Substitutions in an antibody Fv directed at a halobacterial protein

The target was the nucleotide modification associated domain-containing protein from Halobacteria.

Target sequence (residues cited without a prefix): MDDGVTELEQRSRIYQDETIARIRVLEVPSSETYPRGVKYAFHYGVRGAPNPIIRFDNHHGPDELHLETETFELNRPALTTLRNAWIAALPAAKRSDWR

Starting Fv (heavy chain H: and light chain L:, each numbered sequentially): VH: QVQLVQSGAEVKKPGASVKVSCKAFGYTFTDYKIHWVRQAPGQGLEWVGWINPKSGTTKYAQKFQGRVTMTRDTSISTAYMELSRLRSDDTAVYYCAREDLPDGYPRLDVWGQGTMVTVSS VL: DIQMTQSPSSVSASVGDRVTIACRASQDDFILLNWYQQRPGKAPQLLIYANDKLQSGVPSRFSGSGSGTDFTLTINSLQPEDFATYYCQQYVDYPLTFGGGTKLEIK

Folding the sequences together gives this model.
Amino acid sequence: MDDGVTELEQRSRIYQDETIARIRVLEVPSSETYPRGVKYAFHYGVRGAPNPIIRFDNHHGPDELHLETETFELNRPALTTLRNAWIAALPAAKRSDWR
Amino acid sequence: QVQLVQSGAEVKKPGASVKVSCKAFGYTFTDYKIHWVRQAPGQGLEWVGWINPKSGTTKYAQKFQGRVTMTRDTSISTAYMELSRLRSDDTAVYYCAREDLPDGYPRLDVWGQGTMVTVSS
Amino acid sequence: DIQMTQSPSSVSASVGDRVTIACRASQDDFILLNWYQQRPGKAPQLLIYANDKLQSGVPSRFSGSGSGTDFTLTINSLQPEDFATYYCQQYVDYPLTFGGGTKLEIK
Repeated sequence: MDDGVTELEQRSRIYQDETIARIRVLEVPSSETYPRGVKYAFHYGVRGAPNPIIRFDNHHGPDELHLETETFELNRPALTTLRNAWIAALPAAKRSDWR
Repeated sequence: QVQLVQSGAEVKKPGASVKVSCKAFGYTFTDYKIHWVRQAPGQGLEWVGWINPKSGTTKYAQKFQGRVTMTRDTSISTAYMELSRLRSDDTAVYYCAREDLPDGYPRLDVWGQGTMVTVSS
Repeated sequence: DIQMTQSPSSVSASVGDRVTIACRASQDDFILLNWYQQRPGKAPQLLIYANDKLQSGVPSRFSGSGSGTDFTLTINSLQPEDFATYYCQQYVDYPLTFGGGTKLEIK
């Protein structure tokens, strides 16, 4: 892709219980929406459901935590902090898949 | 040897129903979802849905919702797909396929031989 | 629904050639992309899963690559048994969807 987007990380895992966990981290051109040049998502939820169980993303620009139907704005968290918080929020049996 | 063996070809009139069977051999039937995929003559593959044999839970493509029923009999390791109110464009080979998922990357690793269903007036 | 578009719809090639087949998803939704081979009159067989992982027992001349929306199946050093139709399939969002197929014919 010559659009200035570099995929730094992408991994998905679908579980027997019909849940999905996925990480995507992109390096993107700096912009008003992505002033630090990074677009990310850390997601865990029921496959096909409209709301996650837990998701960290900056899809709309602001750094957000989505817990089921609730959304919280975060203050410029480091990506390593987000990754570790997301892993810790996974069910215990699934955490080792992501470390 | 792991395999899926399907019931024989069917010829039906519009408005009828058909029930296709898929018997599993060589593995623990209840550990793997069974998908159904059809292929009209000379055409590509179309996903119909799946059944989880352990729970009996199903998922259907919206296109088939209300006309398809997937069931199973765990005592004989057999999955079934019944399609009702048949019409000519349901003419296809219907495949069952096993979903393998031990590593988080789902795939249809074993397929039945296919069952031709012909719907003609 | 995620549409999968394959190109070309058919290709003619000789034994020993290198062939590439493209598959494009209509949406970038963390696609897990599988490739299947279907010989005439036979059921499909799995070749590649999760974009680039080779199924057990599949010859190493087959490889998959790509991410996002653009995916490729490559066959290095084409063999007589490789003349078949190839399908890509996304395995993330329901309904599961297949590409329209690419028929690989002997030249």

All structures and effects on binding were derived from computational predictions, and none was measured.

(1) H:K33→N and H:D103→S were made together. H:K33 had packed against E18 and formed a salt bridge with it, while H:D103, in CDR-H3, had made a backbone hydrogen bond to R13. The pair was a large predicted regression from the starting baseline. No reliable binding mode emerged. Loss of the charge pairing was a plausible cause, but neither substitution was isolated.

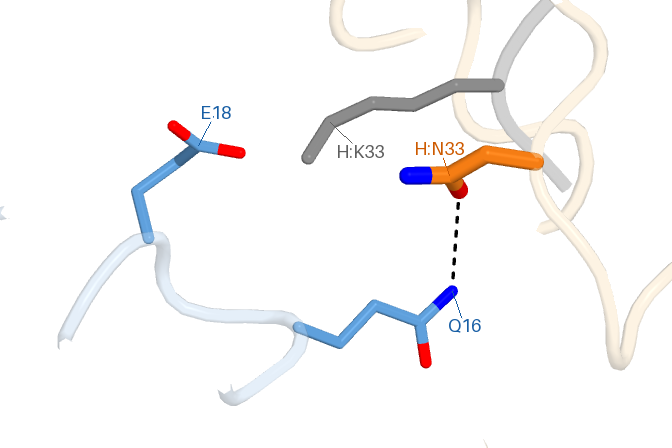
H:K33→N near Q16 and E18, with the old side chain gray, the new one orange and target residues blue. Here and below, any dashes link polar atoms that lie close in one sampled model; some don't hold up in repeat predictions, and the text doesn't count them.

(2) L:F30→W enlarged a CDR-L1 ring that lay against the strand residues R22 and R24. Predicted binding was preserved, and the baseline was retained. The indole also reached I23, and H:P102 gained a backbone hydrogen bond to R13, without evident benefit.

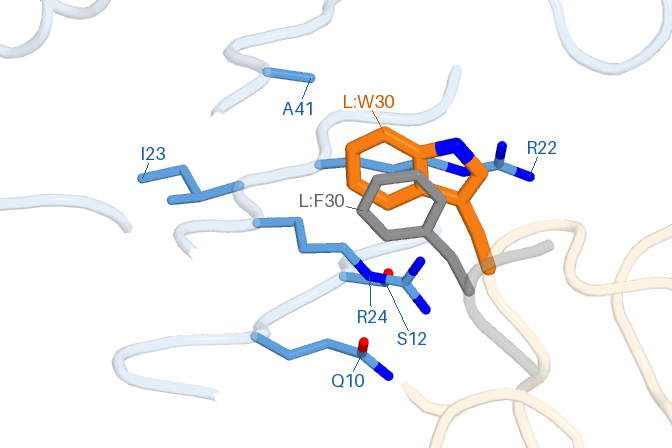
L:F30→W with target residues including R22, I23 and R24.

(3) H:D31→N altered a residue that grazed Q16, and H:D103→Y altered the backbone partner of R13. This variant's predicted affinity sank far below the baseline. The Fv could not be placed with confidence. As in variant 1, the acid at H:103 had been removed, suggesting that negative charge near R13 mattered, although both variants carried another change.

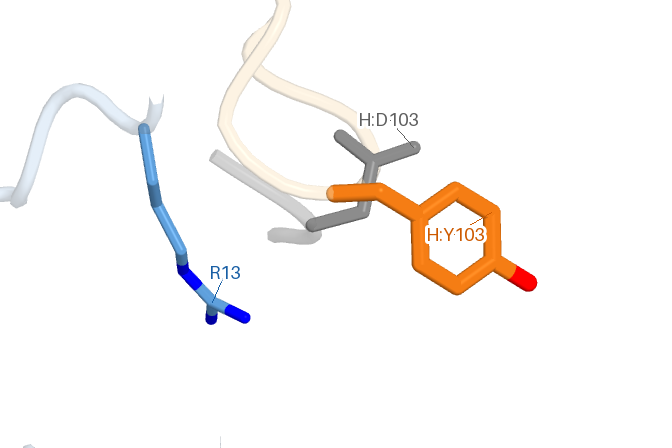
H:D103→Y beside target R13.

(4) H:D31→G removed the side chain at the edge of Q16. The modelled Fv ended up binding about as well as before, and the substitution was not kept. Glycine remained marginally in contact with Q16. This tolerance pointed to H:D103→Y as the likelier problem in variant 3.

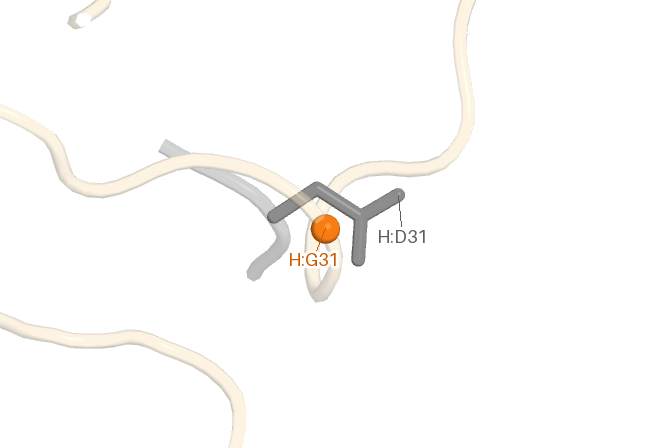
H:D31→G, with no target residue near enough to be drawn.

(5) H:G104→A was combined with L:Y94→M. The glycine had shared a main-chain hydrogen bond with I14, in a target strand; the CDR-L3 tyrosine had hydrogen-bonded to E18 and R47 and rested against R47. Compared with the baseline, the variant showed a large loss of predicted affinity. Its contacts could not be assigned. The added methyl may have crowded the strand, or methionine's lack of a hydroxyl may have cost the polar contacts.

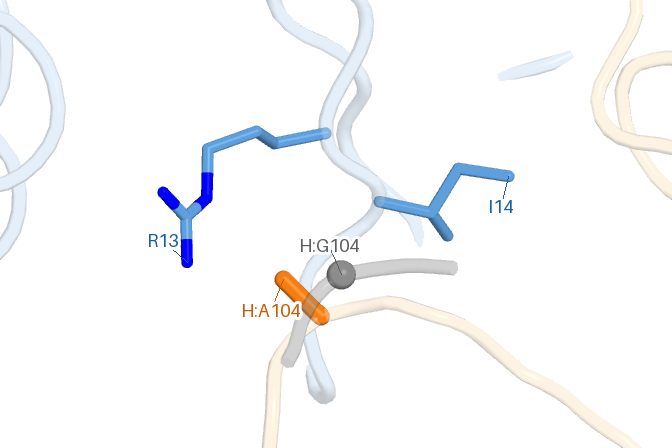
H:G104→A beside target R13 and I14.

(6) H:G104→P replaced the backbone partner of I14, while L:F30→W replaced the ring lying on R22 and R24. Introducing both gave much looser computed binding, with no dependable complex. Since the tryptophan alone had been tolerated, proline was the probable cause: it lacks an amide hydrogen and restricts the backbone, either of which could prevent pairing with I14.

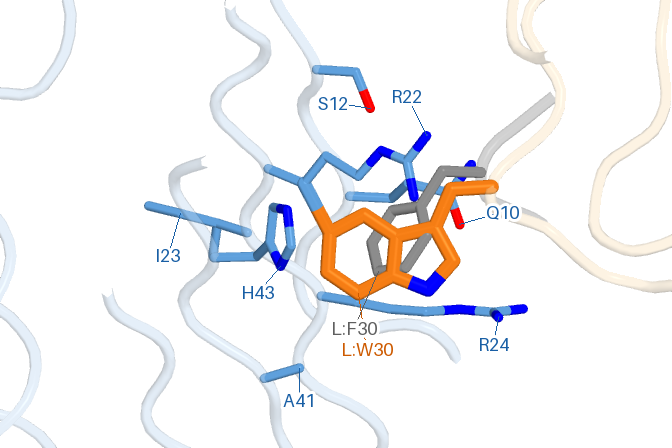
L:F30→W with target residues including R22, R24 and H43.

(7) H:D103→E lengthened the acid whose backbone contact was R13, and L:F30→W again enlarged the ring on R22 and R24. The pair was a predicted improvement and became the baseline. H:E103 kept the bond to R13, and L:W30 packed against R22, R24 and A41. Comparison with variant 2 implicated the glutamate, alone or in cooperation with tryptophan. Its extra reach may have positioned the charge better near R13, although no new salt bridge appeared.

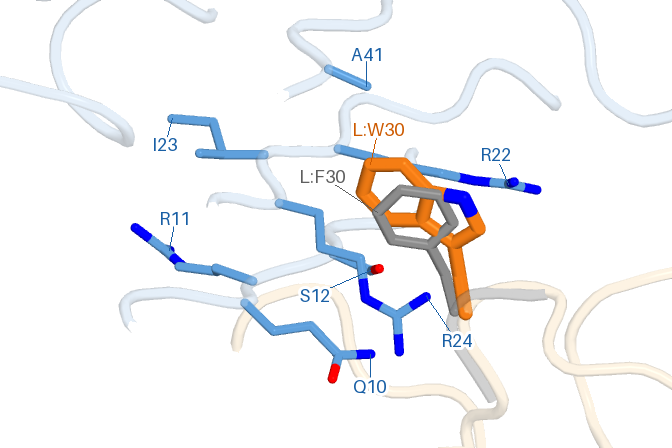
L:F30→W with target residues including R22, R24 and A41.

(8) H:P102→D changed a residue without a persistent target contact, and H:G104→L changed the glycine bonded to I14. Predicted binding was severely impaired, and no credible bound arrangement was found. Leucine probably left too little room for the backbones to meet, though the aspartate's part was not separated here.

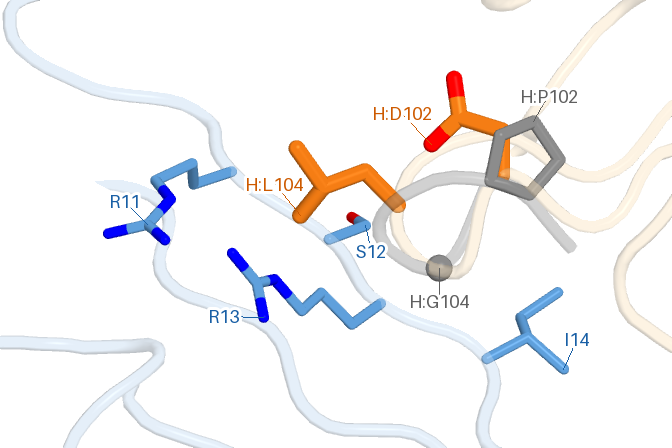
H:G104→L and H:P102→D alongside target R11, S12, R13 and I14.

(9) H:S55→D, in CDR-H2, and L:I31→G, in CDR-L1, replaced residues that did not consistently touch the target. The variant's predicted affinity rose above the baseline, and both were carried forward. H:D55 still had no stable partner and L:G31 only brushed Q10, while the L:D29 salt bridge to R22 and the L:W30 contact with A41 disappeared. These contacts did not explain the gain; glycine may have let the loop settle differently.

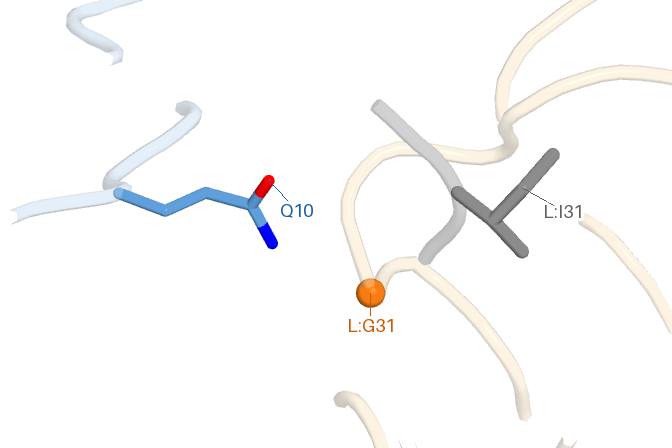
L:I31→G beside target Q10.

(10) H:P102→D, at a position still lacking a regular partner, was paired with L:Y91→V, at a residue making a backbone hydrogen bond to R47. The modelled Fv ended up binding better, and both entered the baseline. Valine retained the bond, which needed no aromatic ring, and aspartate gained no lasting contact, leaving the benefit unexplained. The result further implicated leucine in variant 8.

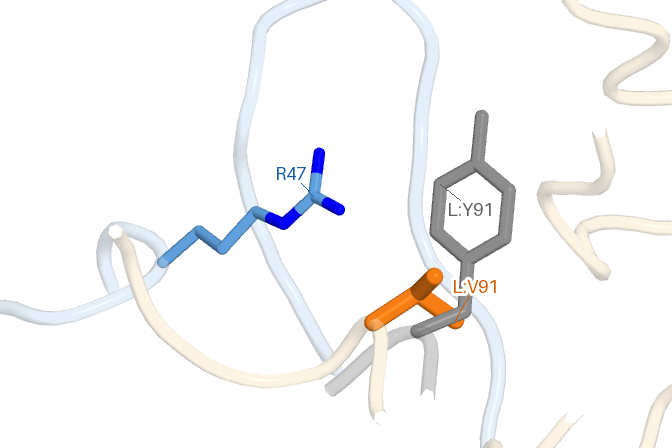
L:Y91→V beside target R47.

(11) H:G104→A, at the main-chain link to I14, accompanied L:L96→F, at a leucine on the fringe of R47. Relative to the baseline, this Fv showed a large loss of computed affinity and no well-defined bound position. Alanine at H:104 was shared with variant 5 and was the likelier cause, though the bulkier phenylalanine could have contributed.

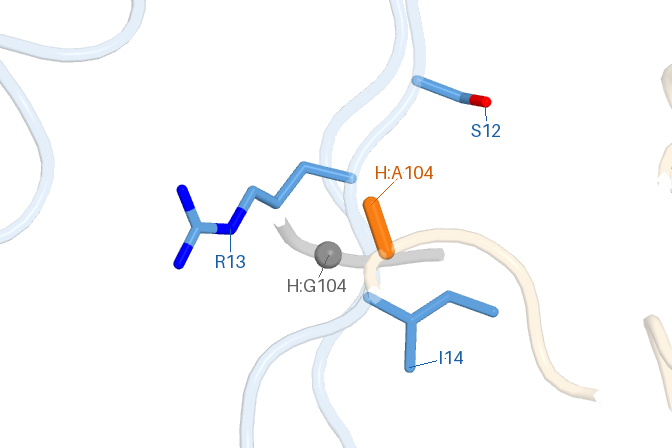
H:G104→A alongside target S12, R13 and I14.

(12) L:L96→D placed an acid where leucine had lightly touched R47. Its introduction gave looser predicted binding, even though the aspartate formed a salt bridge with R47. Stripping water from the carboxylate, or losing leucine's packing within the Fv, may have cost more than the ion pair returned.

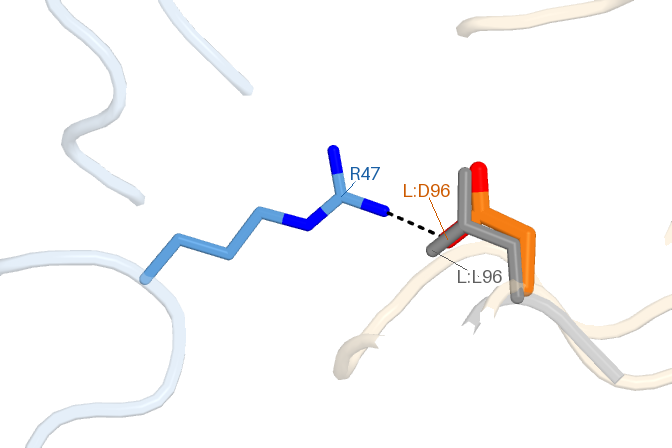
L:L96→D beside target R47.

(13) H:D31→Q exchanged the acid bordering Q16 for a longer, neutral amide. The prediction was no change from the baseline, which was retained. Glutamine also only skimmed Q16, consistent with the peripheral role suggested by glycine in variant 4.

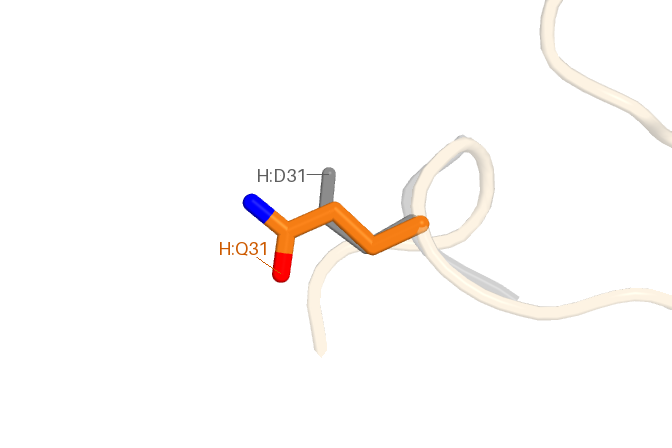
H:D31→Q, with no target residue within drawing range.

(14) H:P106→G removed a CDR-H3 ring that rested on I14. Modelled binding was preserved, and the substitution was not adopted. Glycine scarcely reached I14, so this packing appeared dispensable, perhaps because H:L101 and L:L32 also covered that side chain.

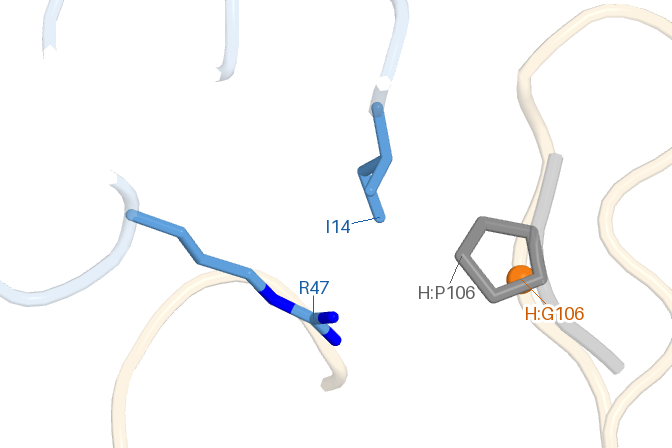
H:P106→G with target I14 and R47.

(15) H:G104→T put a branched residue at the backbone link to I14, and L:G31→I restored isoleucine where glycine had brushed Q10. The variant's predicted affinity fell far below the baseline. Threonine leaned on R13 but lost the I14 bond, and H:L101 lost its I14 packing. L:I31 made no consistent contact. Nearby, the L:D28 salt bridge to R22 and the L:W30 backbone bond to Q10 were lost, while L:D29 engaged R22 and L:W30 met R24. Both loops had thus changed their contacts, although the broken I14 pairing fitted the poor results of every other H:G104 replacement.

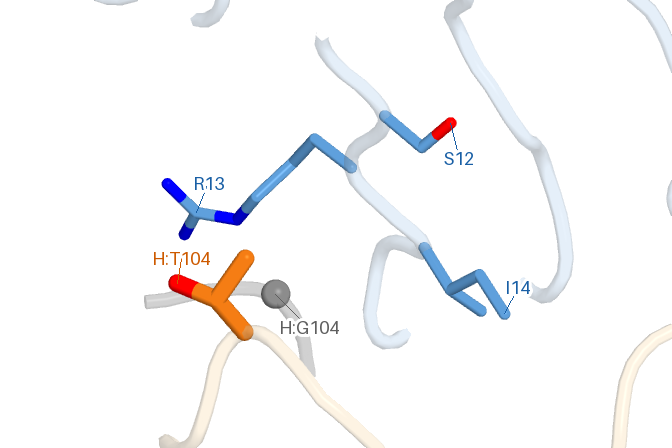
H:G104→T alongside target S12, R13 and I14.

(16) H:Y105→L replaced a CDR-H3 aromatic residue that only just reached S12. The Fv ended up with better predicted binding and became the baseline. Leucine touched S12 just as lightly, so direct contacts did not account for the gain. A smaller side chain may have helped the loop fit around the neighboring H:G104.

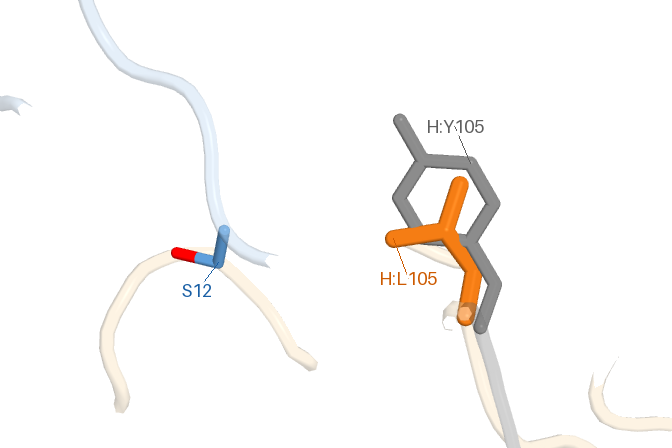
H:Y105→L beside target S12.

(17) H:P106→L changed the proline lying on I14, and L:Y94→H changed the tyrosine that packed against and hydrogen-bonded to E18 and R47. Compared with the baseline, predicted affinity was essentially unchanged, and neither was kept. Leucine maintained the I14 packing, whereas histidine hardly reached E18 or R47. Backbone bonds from H:E103 to R13 and L:V92 to R47, absent from this baseline, returned, and H:K33 no longer lay close to the like-charged R47. These shifts may have offset the lost tyrosine contacts.

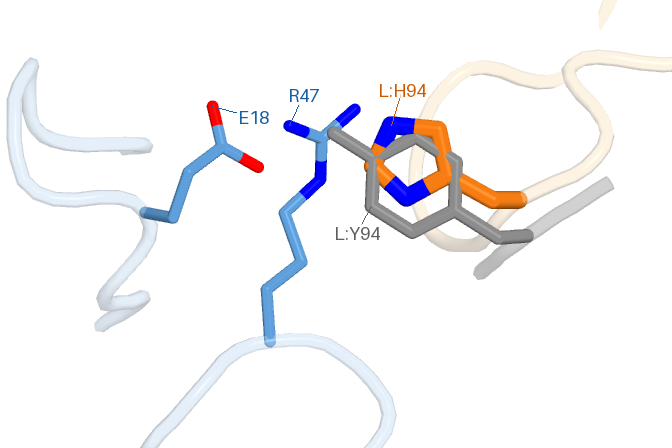
L:Y94→H with target E18 and R47.

(18) H:L101→F enlarged a residue packed against I14 and Q16, and H:L105→D added charge at the margin of S12. Introducing the pair gave looser computed binding, and the baseline stood. Phenylalanine extended its packing to Y15, and aspartate remained peripheral to S12. L:V92 gained a backbone bond to R47 and H:K33 was no longer near that arginine, but H:W50 lost its packing on E18. Either the larger ring or the new charge could have shifted the fit.

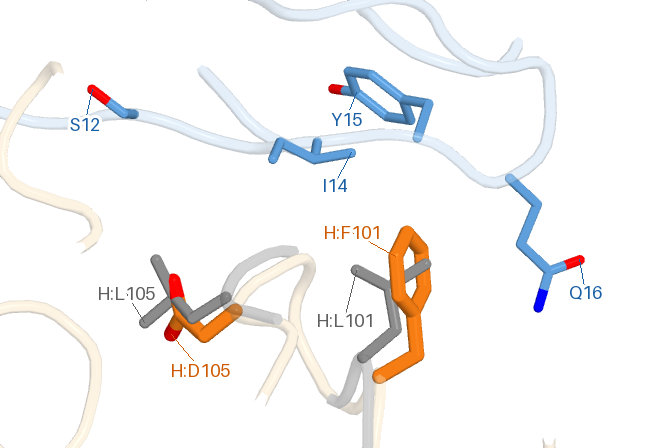
H:L101→F and H:L105→D with target S12, I14, Y15 and Q16.

The best design overall was variant 16, which carried H:S55→D, H:P102→D, H:D103→E, H:Y105→L, L:F30→W, L:I31→G and L:Y91→V. It was predicted to bind far better than the starting Fv, through a confidently modelled interface.

Final sequence: VH: QVQLVQSGAEVKKPGASVKVSCKAFGYTFTDYKIHWVRQAPGQGLEWVGWINPKDGTTKYAQKFQGRVTMTRDTSISTAYMELSRLRSDDTAVYYCAREDLDEGLPRLDVWGQGTMVTVSS VL: DIQMTQSPSSVSASVGDRVTIACRASQDDWGLLNWYQQRPGKAPQLLIYANDKLQSGVPSRFSGSGSGTDFTLTINSLQPEDFATYYCQQVVDYPLTFGGGTKLEIK

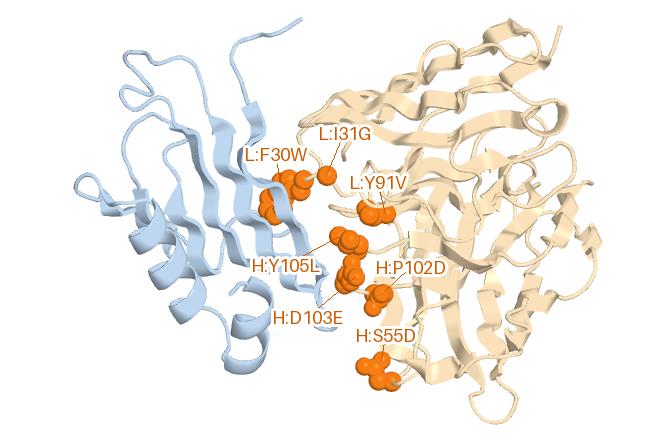
The final complex, with the target pale blue, the Fv pale orange and side chains differing from the start as orange spheres.

The predictions favored, most consistently, glycine at H:104 paired with the I14 backbone, with nonpolar H:L101, H:P106 and L:L32 around the I14 side chain. In the final model, E18 was held by the positive H:K33 and the aromatic H:W50 and L:Y94, while R47 was met by L:Y94 and a backbone bond from L:V91. The acidic L:D28 paired with R22 and R24. The large L:W30 ring lay against I20, R22 and H43, and that residue made backbone bonds to Q10 and S12.

The predictions also favored an acid at H:103, preferably glutamate alongside L:W30, and leucine over tyrosine at H:105. H:D55 with L:G31, and H:D102 with L:V91, were supported only as pairs. H:31 and H:106 tolerated change, as did L:94 when histidine accompanied H:L106. The changes to avoid were replacement of H:G104 and, less certainly, removal of charge at H:103 or H:33, all tested only in combination, as well as aspartate at L:96 and H:F101 together with H:D105. An added salt bridge or broader packing did not by itself ensure better predicted binding.